Scientist: The target is a DUF1203 domain-containing protein from Pseudomonadota.

Target sequence: MSFVVTGLPAQDFQPLFGLPDEALAARGVQRMSVTAPLGFPCRISLEDRPVGDTVLLMNFEHQPADTPFRSRHAIFVGEQANKAARYVDELPPVLAARPFTSLRAFDAAGMMTDGALVAVGDLPDEIRRMLDAPGTAYLHAHYPGRGCFAARIARA

Starting minibinder: GRPLDFDAAINALEYLAITGRTDEAAALARRYAEQTASLPNPRPRLVVLEASIDEERNIETLEVELLGVRYRIEVRRQ

This is the structural model for those sequences.
Amino acid sequence: MSFVVTGLPAQDFQPLFGLPDEALAARGVQRMSVTAPLGFPCRISLEDRPVGDTVLLMNFEHQPADTPFRSRHAIFVGEQANKAARYVDELPPVLAARPFTSLRAFDAAGMMTDGALVAVGDLPDEIRRMLDAPGTAYLHAHYPGRGCFAARIARA
Amino acid sequence: GRPLDFDAAINALEYLAITGRTDEAAALARRYAEQTASLPNPRPRLVVLEASIDEERNIETLEVELLGVRYRIEVRRQ
Repeated sequence: MSFVVTGLPAQDFQPLFGLPDEALAARGVQRMSVTAPLGFPCRISLEDRPVGDTVLLMNFEHQPADTPFRSRHAIFVGEQANKAARYVDELPPVLAARPFTSLRAFDAAGMMTDGALVAVGDLPDEIRRMLDAPGTAYLHAHYPGRGCFAARIARA
Repeated sequence: GRPLDFDAAINALEYLAITGRTDEAAALARRYAEQTASLPNPRPRLVVLEASIDEERNIETLEVELLGVRYRIEVRRQ
């Protein structure tokens, strides 16, 4: 089966772009400069932003379903991101560049049905295995350890 | 204090596992299981299903169940 990894919709974040730091802080958002080639993964473009870019750090409810698995965490979005990424049958750079991904499967009600810490070399096969299971509506990829939401994954 | 929940438990176990501290991850999982065993329902429960070493593949595995979800943590041994 084919899978797609999608970024968050850019239009949800674009009103924040270019705001002064005080206006961002009033909304609980922090602008940061990218200081390293890894470590600043944009959830819109699904790419780590290059050194010198600006990113916005904010708390985001990536699982809003009214279940025990309702969840939010800090994310970065790049201030230059203008379109949600789509990667069909391939891993976006923000996942491909990490040695492990925390992969979580959900049904349509937002109840978690499966979970695994997956080495990057096994990740495409594990994505397909979880999506092939009856009742799986979508997956979330998280960065292990700190637990941040990375991307949504669904059947293409 | 912080209540035990899925994110906190799994994130801590994953951190220990990916830093090569798999024995500490298993010990933490057992402590979580012991601390939650006497709590009334409904409650978060963590159960250690298996902690093992596959010597031929050089893999350590920790399998847990939290909130009814089976979760598998496999890492290559260093």

All structures and outcomes here are a model's predictions, plausible but unconfirmed by measurement.

True or false: with E14→H, I18→L and L67→Y, the binder holds the target less well than the starting design.

Colleague: True, predicted binding is far weaker. In the starting design, E14 on the binder's first helix hydrogen-bonds to target S102, and both it and I18 lie against target L117 and P144. Binder L67, in a loop, meets target F69. The mutant cannot be placed reliably on the target, and no single substitution can be blamed. The start remains the incumbent, the design each mutant builds on.

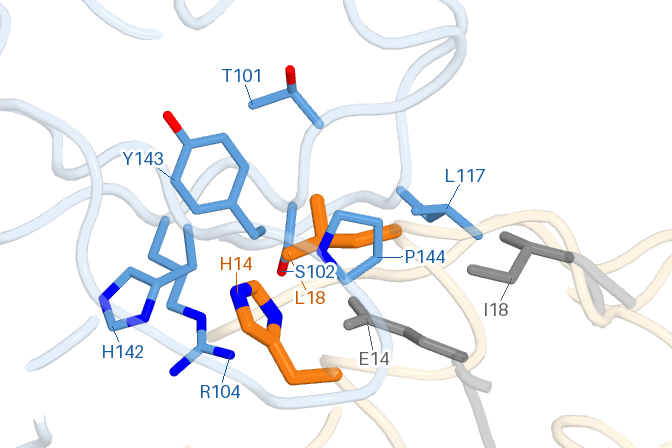
E14→H and I18→L are laid onto the earlier pose near target S102, L117 and P144, with old side chains gray, new ones orange and target residues blue. Here and below, any dashes link polar atoms that lie close in one sampled model; only those that persist from model to model count as bonds in the text.

Scientist: Would a mutant with E14→Y, R70→T and E74→L be preferred over the incumbent?

Colleague: No, the incumbent is expected to bind far better, and the mutant finds no convincing fit. R70 and E74, on the binder's third strand, only graze the target, so I suspect the bulky ring replacing the glutamate that bonds to target S102.

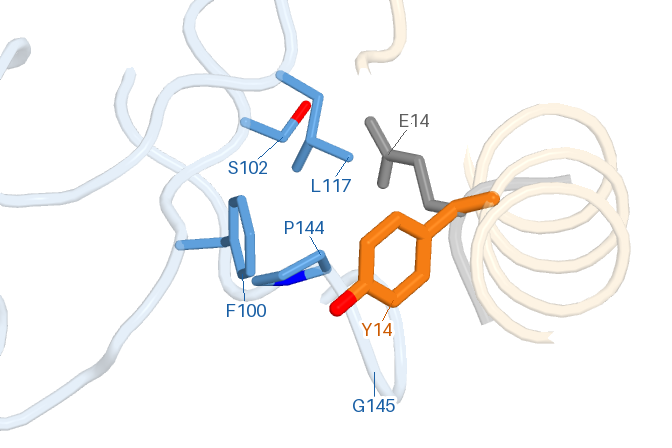
E14→Y is shown with target F100, S102, L117 and P144.

Scientist: Do A8→P and E74→S reduce affinity?

Colleague: No, predicted affinity rises sharply, and this becomes the incumbent. Position 8 in the first helix has no lasting contact before or after, and S74 only brushes target L117. Elsewhere, binder Y15 now rests on target G145, and binder Y71 gains packing and a hydrogen bond with target R104. The benefit may therefore be indirect, through a shift in how the binder sits.

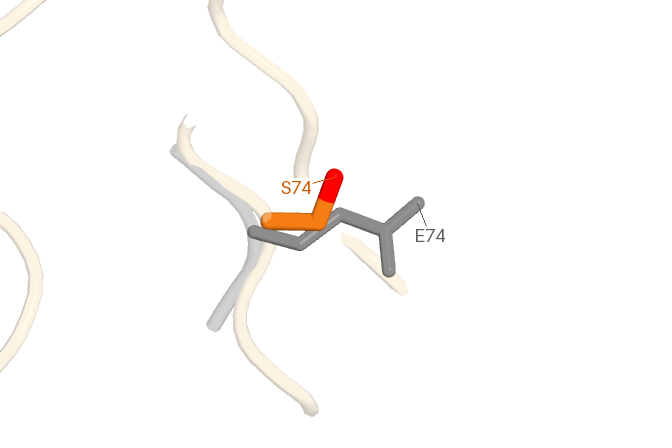
E74→S is shown, with no target residue near enough to draw.

Scientist: Do R30→K, N41→D and P44→Q make the binder stick better?

Colleague: Yes, modelled binding improves, and all three are carried forward. Position 30 is in the binder's second helix and the others are in a loop. None holds a contact with the target in either design, so the interface doesn't explain the gain.

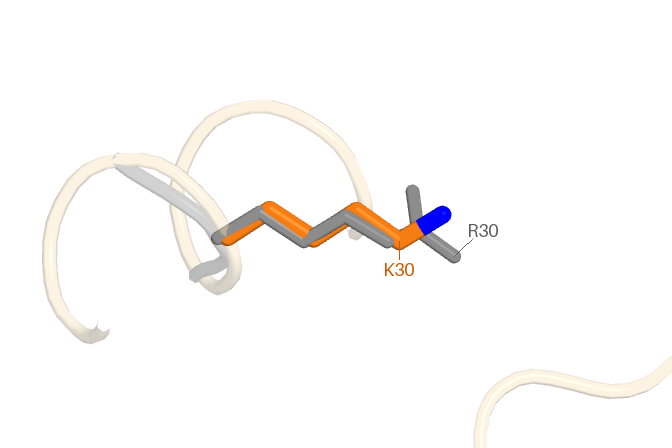
R30→K is shown, with no target residue within drawing range.

Scientist: Verdict on V69→N and Y71→D?

Colleague: Strongly detrimental, by prediction, with no dependable bound structure. On the incumbent's third strand, V69 nestles against target F69, M112 and D114, while Y71 covers target G115 and A116 and hydrogen-bonds to S102 and R104. Two small polar side chains probably cannot replace that packing.

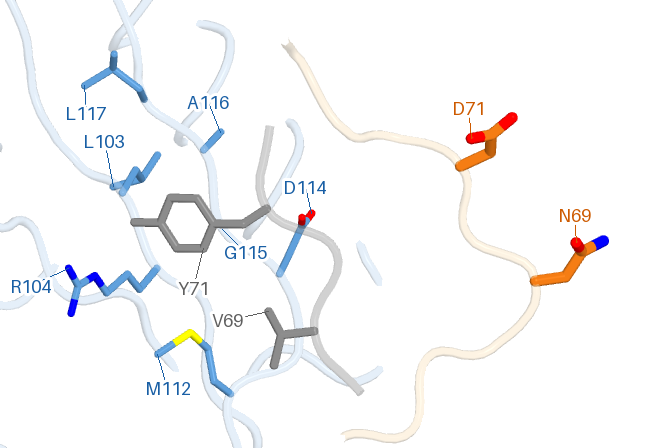
Y71→D and V69→N are laid onto the earlier pose near target R104, M112, D114 and G115.

Scientist: True or false: Y71→F, R72→K and V75→D leave the binder less able to hold the target.

Colleague: True, it is predicted to bind less well. F71 keeps the ring's packing without its hydrogen bonds. K72 keeps the backbone bonds to target G115 and L117 but loses arginine's salt bridges to target D114 and E126. D75 gives up valine's contact with target F100, and binder I73 leaves target L117. A new salt bridge from binder E14 to target R104 apparently doesn't make up for these losses.

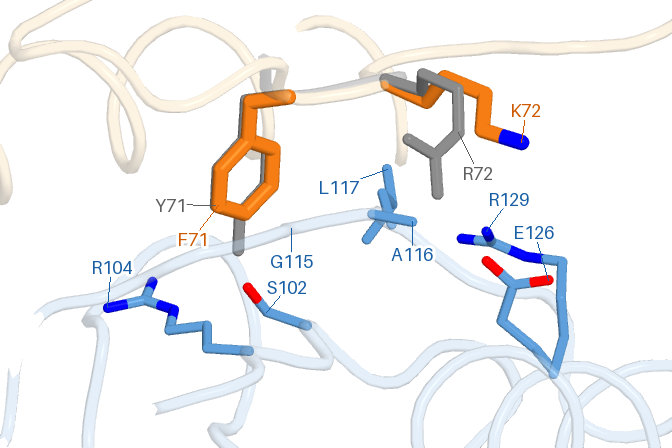
Y71→F and R72→K are shown with target S102, R104, G115, L117 and E126.

Scientist: Would N11→L with I73→W be preferred for engaging the target?

Colleague: No, the prediction heavily favors the incumbent and leaves the mutant's placement uncertain. Leucine cannot make the hydrogen bond from binder N11, on the first helix, to target R104. Tryptophan may also be too large where I73 meets target L117.

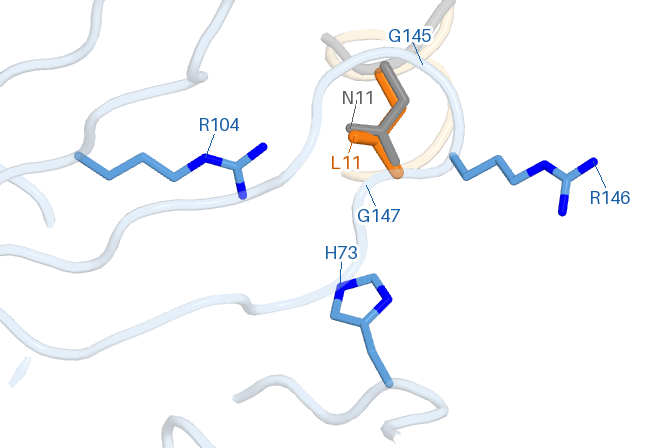
N11→L is laid onto the earlier pose near target H73, R104 and G145.

Scientist: Do F6→D and E14→R lower affinity?

Colleague: Yes, computed affinity falls steeply, and no credible complex emerges. Binder F6 normally lies against target F69 and M112, a greasy patch unlikely to welcome aspartate. Arginine at 14 would also bring positive charge near target R104. Either could be responsible.

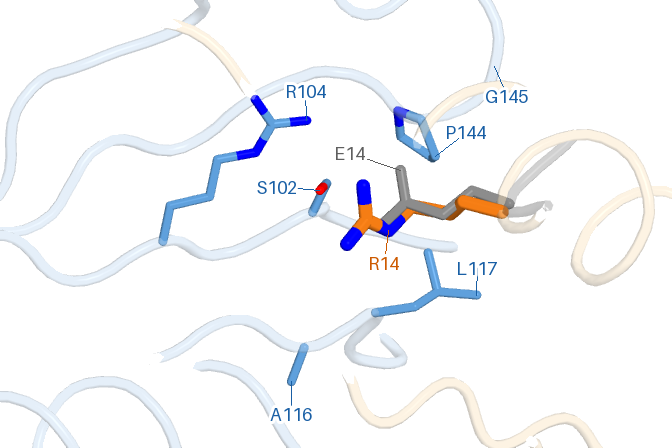
E14→R is laid onto the earlier pose near target S102, R104 and P144.

Scientist: Does the binder stick better with Y15→S, L49→E and S74→G?

Colleague: No, predicted binding worsens. S15 trades ring packing on target G145 for a hydrogen bond to its backbone. Position 49, in the first strand, stays off the interface, and position 74 remains marginal. Binder R57 gains a salt bridge to target D122, but binder N11 loses its bond to target R104, which may contribute to the decline.

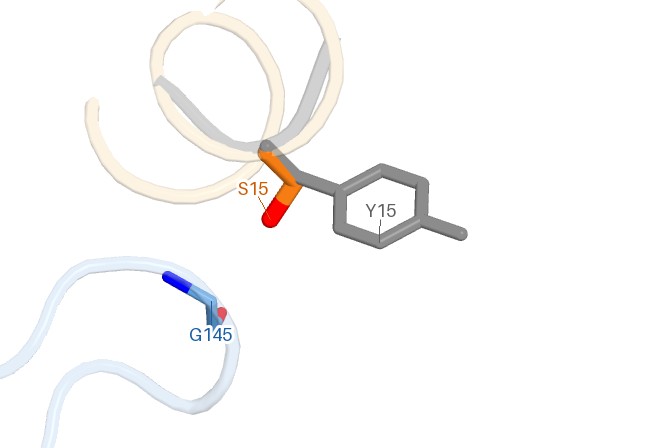
Y15→S is shown with target G145.

Scientist: What is the verdict on D7→Y, V69→I and Y71→N?

Colleague: Very harmful to predicted binding, with no trustworthy placement. Binder D7 hydrogen-bonds to target S71 and forms a salt bridge with target R104, which tyrosine cannot reproduce. With the ring at binder position 71 also gone, that arginine loses two of its usual partners, a plausible cause.

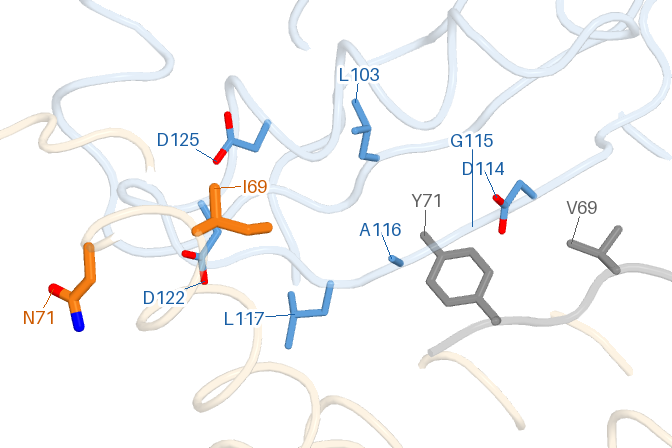
Y71→N and V69→I are laid onto the earlier pose near target D114, G115, A116 and L117.

Scientist: True or false: with Q44→Y, A51→D and Y71→F, the binder no longer matches the incumbent.

Colleague: False, it is predicted to bind about as well, though the incumbent stays. Binder positions 44 and 51 remain out of contact. F71 still lies against target R104, G115 and A116, and while the hydroxyl's bonds vanish, binder E14 gains a salt bridge to R104. This suggests the ring matters more than the hydroxyl, and that the earlier loss with Y71→F owes more to R72→K or V75→D.

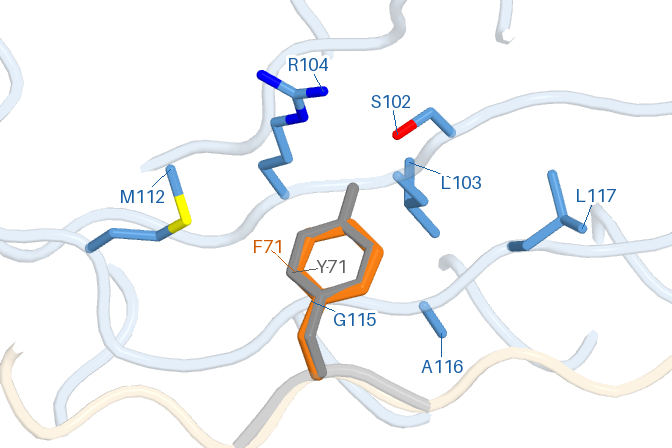
Y71→F is shown with target S102, R104, G115 and A116.

Scientist: Would the N11→Y, Y71→E and R72→L mutant be the better choice?

Colleague: No, the incumbent is modelled as far stronger, and the mutant has no well-defined bound position. The substitutions remove the amide that bonds to target R104, the ring lying on target G115 and A116, and the charge that pairs with target D114 and E126. Their separate costs are unknown.

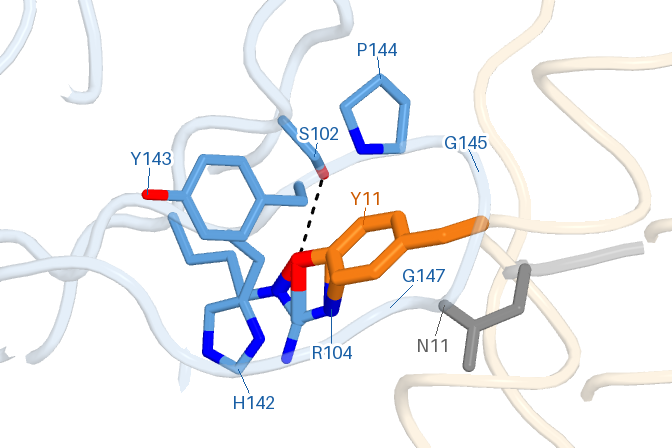
N11→Y is shown with target S102, R104, P144 and G145.

Scientist: Do L67→A, I73→V and V75→D reduce affinity?

Colleague: Yes, affinity is expected to drop. A67 still reaches target F69, but V73 only skims target L117, and D75 lets go of target F100. Binder Y15 also slips off target G145. Thinner hydrophobic packing is the likely explanation.

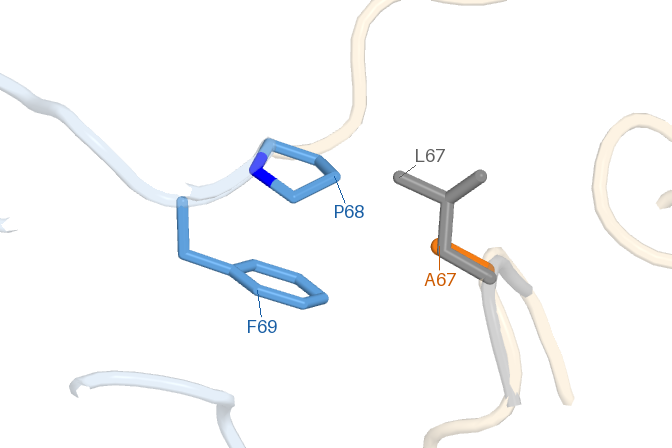
L67→A is shown with target P68 and F69.

Scientist: Do E14→I, I18→Y and Y71→H tighten the binder's hold?

Colleague: No, the computed hold is much weaker. I14 preserves packing with target L117 and P144 but cannot bond to target S102. Y18 keeps target F100 and P144 but loses L117, and H71 retains only target G115. Both hydrogen bonds to S102 are gone, and histidine seems a poorer stand-in for tyrosine than phenylalanine is.

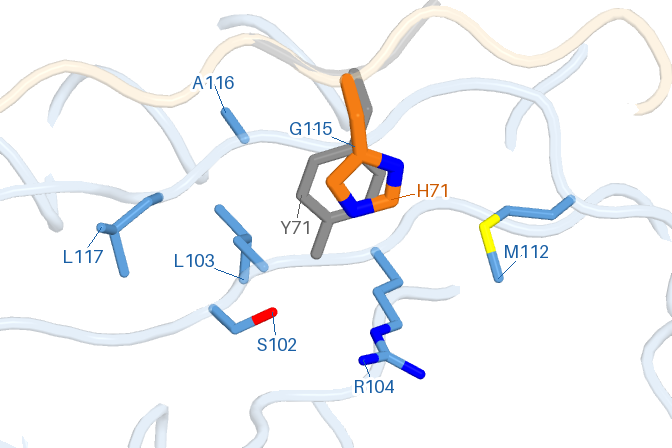
Y71→H is shown with target S102, R104, G115 and A116.

Scientist: Verdict on L67→P, R70→A and I73→L?

Colleague: Severely detrimental in the model. P67 and L73 still meet target F69 and L117, respectively, but position 70 loses its backbone bond to target G115. Binder F6 leaves target F69 and M112, and binder D7 switches from target S71 to H73. Binder V69 and Y71 pick up target T113 and M112, so the whole interface appears to settle differently, and less favorably.

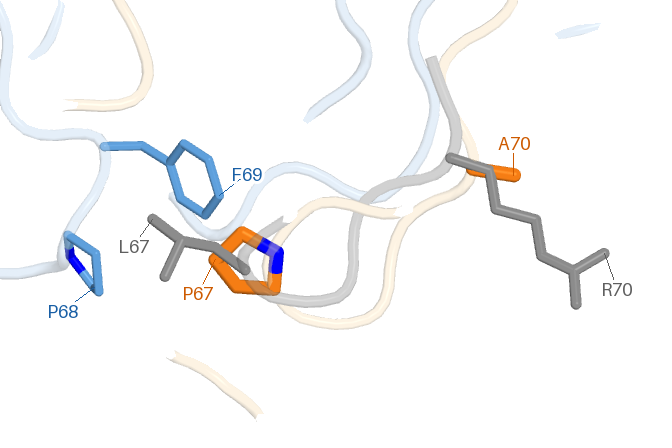
L67→P and R70→A are shown with target P68 and F69.

Scientist: True or false: S74→F and V75→Y weaken binding relative to the incumbent.

Colleague: True, predicted binding is weaker. Neither ring finds a lasting contact, whereas V75 rests on target F100. Binder I73 also loses target L117, and binder N11 its bond to target R104. Extra bulk at this end of the strand seems to buy no extra packing.

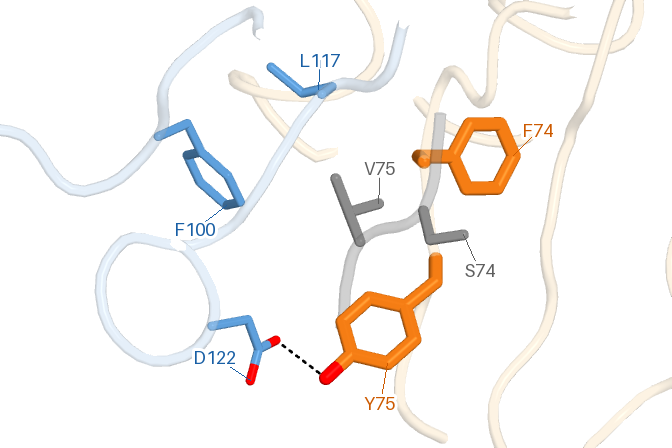
V75→Y and S74→F are shown with target F100, L117 and D122.

Scientist: Would N11→S with R72→N be preferred over the incumbent?

Colleague: No, the incumbent's predicted binding is far better. S11 loses the hydrogen bond to target R104, perhaps for lack of reach. N72 keeps its backbone bonds but loses both salt bridges and the packing on target A116. Binder Y71 also disengages from target R104, and binder I73 from target L117.

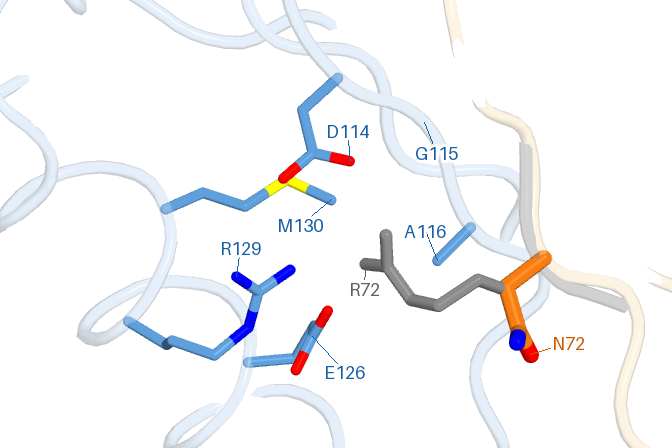
R72→N is shown with target D114, G115, A116 and E126.

Scientist: Do F6→Y, L67→I and S74→F cost affinity?

Colleague: Yes, modelled affinity decreases greatly. Y6 and I67 keep their predecessors' partners, and F74 even gains a backbone bond to target L117. Binder V75 does lose target F100, but the contacts hardly explain so large a drop.

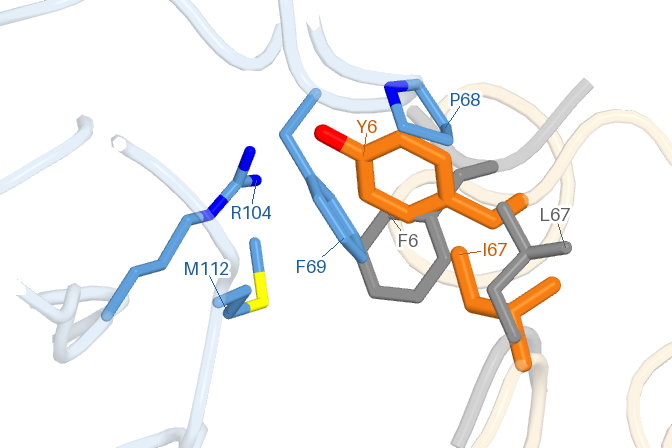
F6→Y and L67→I are shown with target P68, F69, R104 and M112.

Scientist: Do N11→W, I18→S and Y71→E make it stick better?

Colleague: No, it is expected to bind far worse, and no reliable arrangement appears. Tryptophan may crowd the site by target R104, serine offers little to the hydrophobic target residues F100, L117 and P144, and glutamate replaces a well-packed ring with a charge.

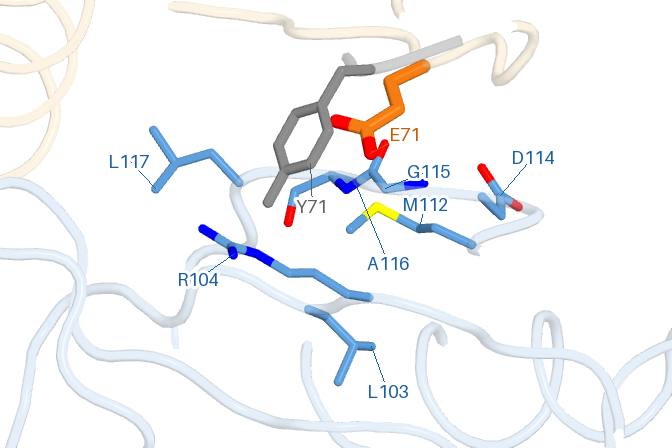
Y71→E is laid onto the earlier pose near target R104, D114, G115 and A116.

Scientist: Which design comes out best overall?

Colleague: The one carrying A8→P, R30→K, N41→D, P44→Q and E74→S. It is predicted to bind far better than the start, with a confidently modelled interface.

Final sequence: GRPLDFDPAINALEYLAITGRTDEAAALAKRYAEQTASLPDPRQRLVVLEASIDEERNIETLEVELLGVRYRISVRRQ

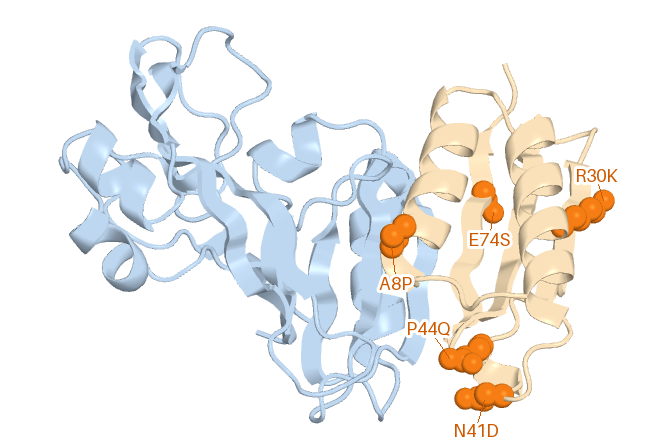
The final complex has the target in pale blue and the binder in pale orange, with side chains that differ from the start as orange spheres.

Scientist: What does this target want from a binder?

Colleague: The predictions favor a helix and a strand working together. On the binder's helix, they favor phenylalanine at 6 for target F69 and M112, and the polar set D7, N11 and E14 for target S71, R104 and S102. A ring at 15 covers target G145, and a branched hydrophobic residue at 18 meets target F100, L117 and P144.

On the binder's strand, the backbone at 70 and 72 pairs with target G115 and L117. Position 71 suits tyrosine or phenylalanine, and 72 suits arginine, which reaches target D114 and E126. Aliphatic side chains at 67 in the preceding loop and at 69, 73 and 75 complete the packing, with a small serine at 74.

The predictions disfavor mutants that replace N11 or E14, put small polar or acidic residues at 71, add charge at 6 or 75, or place large rings at 73 through 75. Since the substitutions come in groups, these are inferences. The predicted gains come from positions with little or no target contact, with the main contact residues left intact.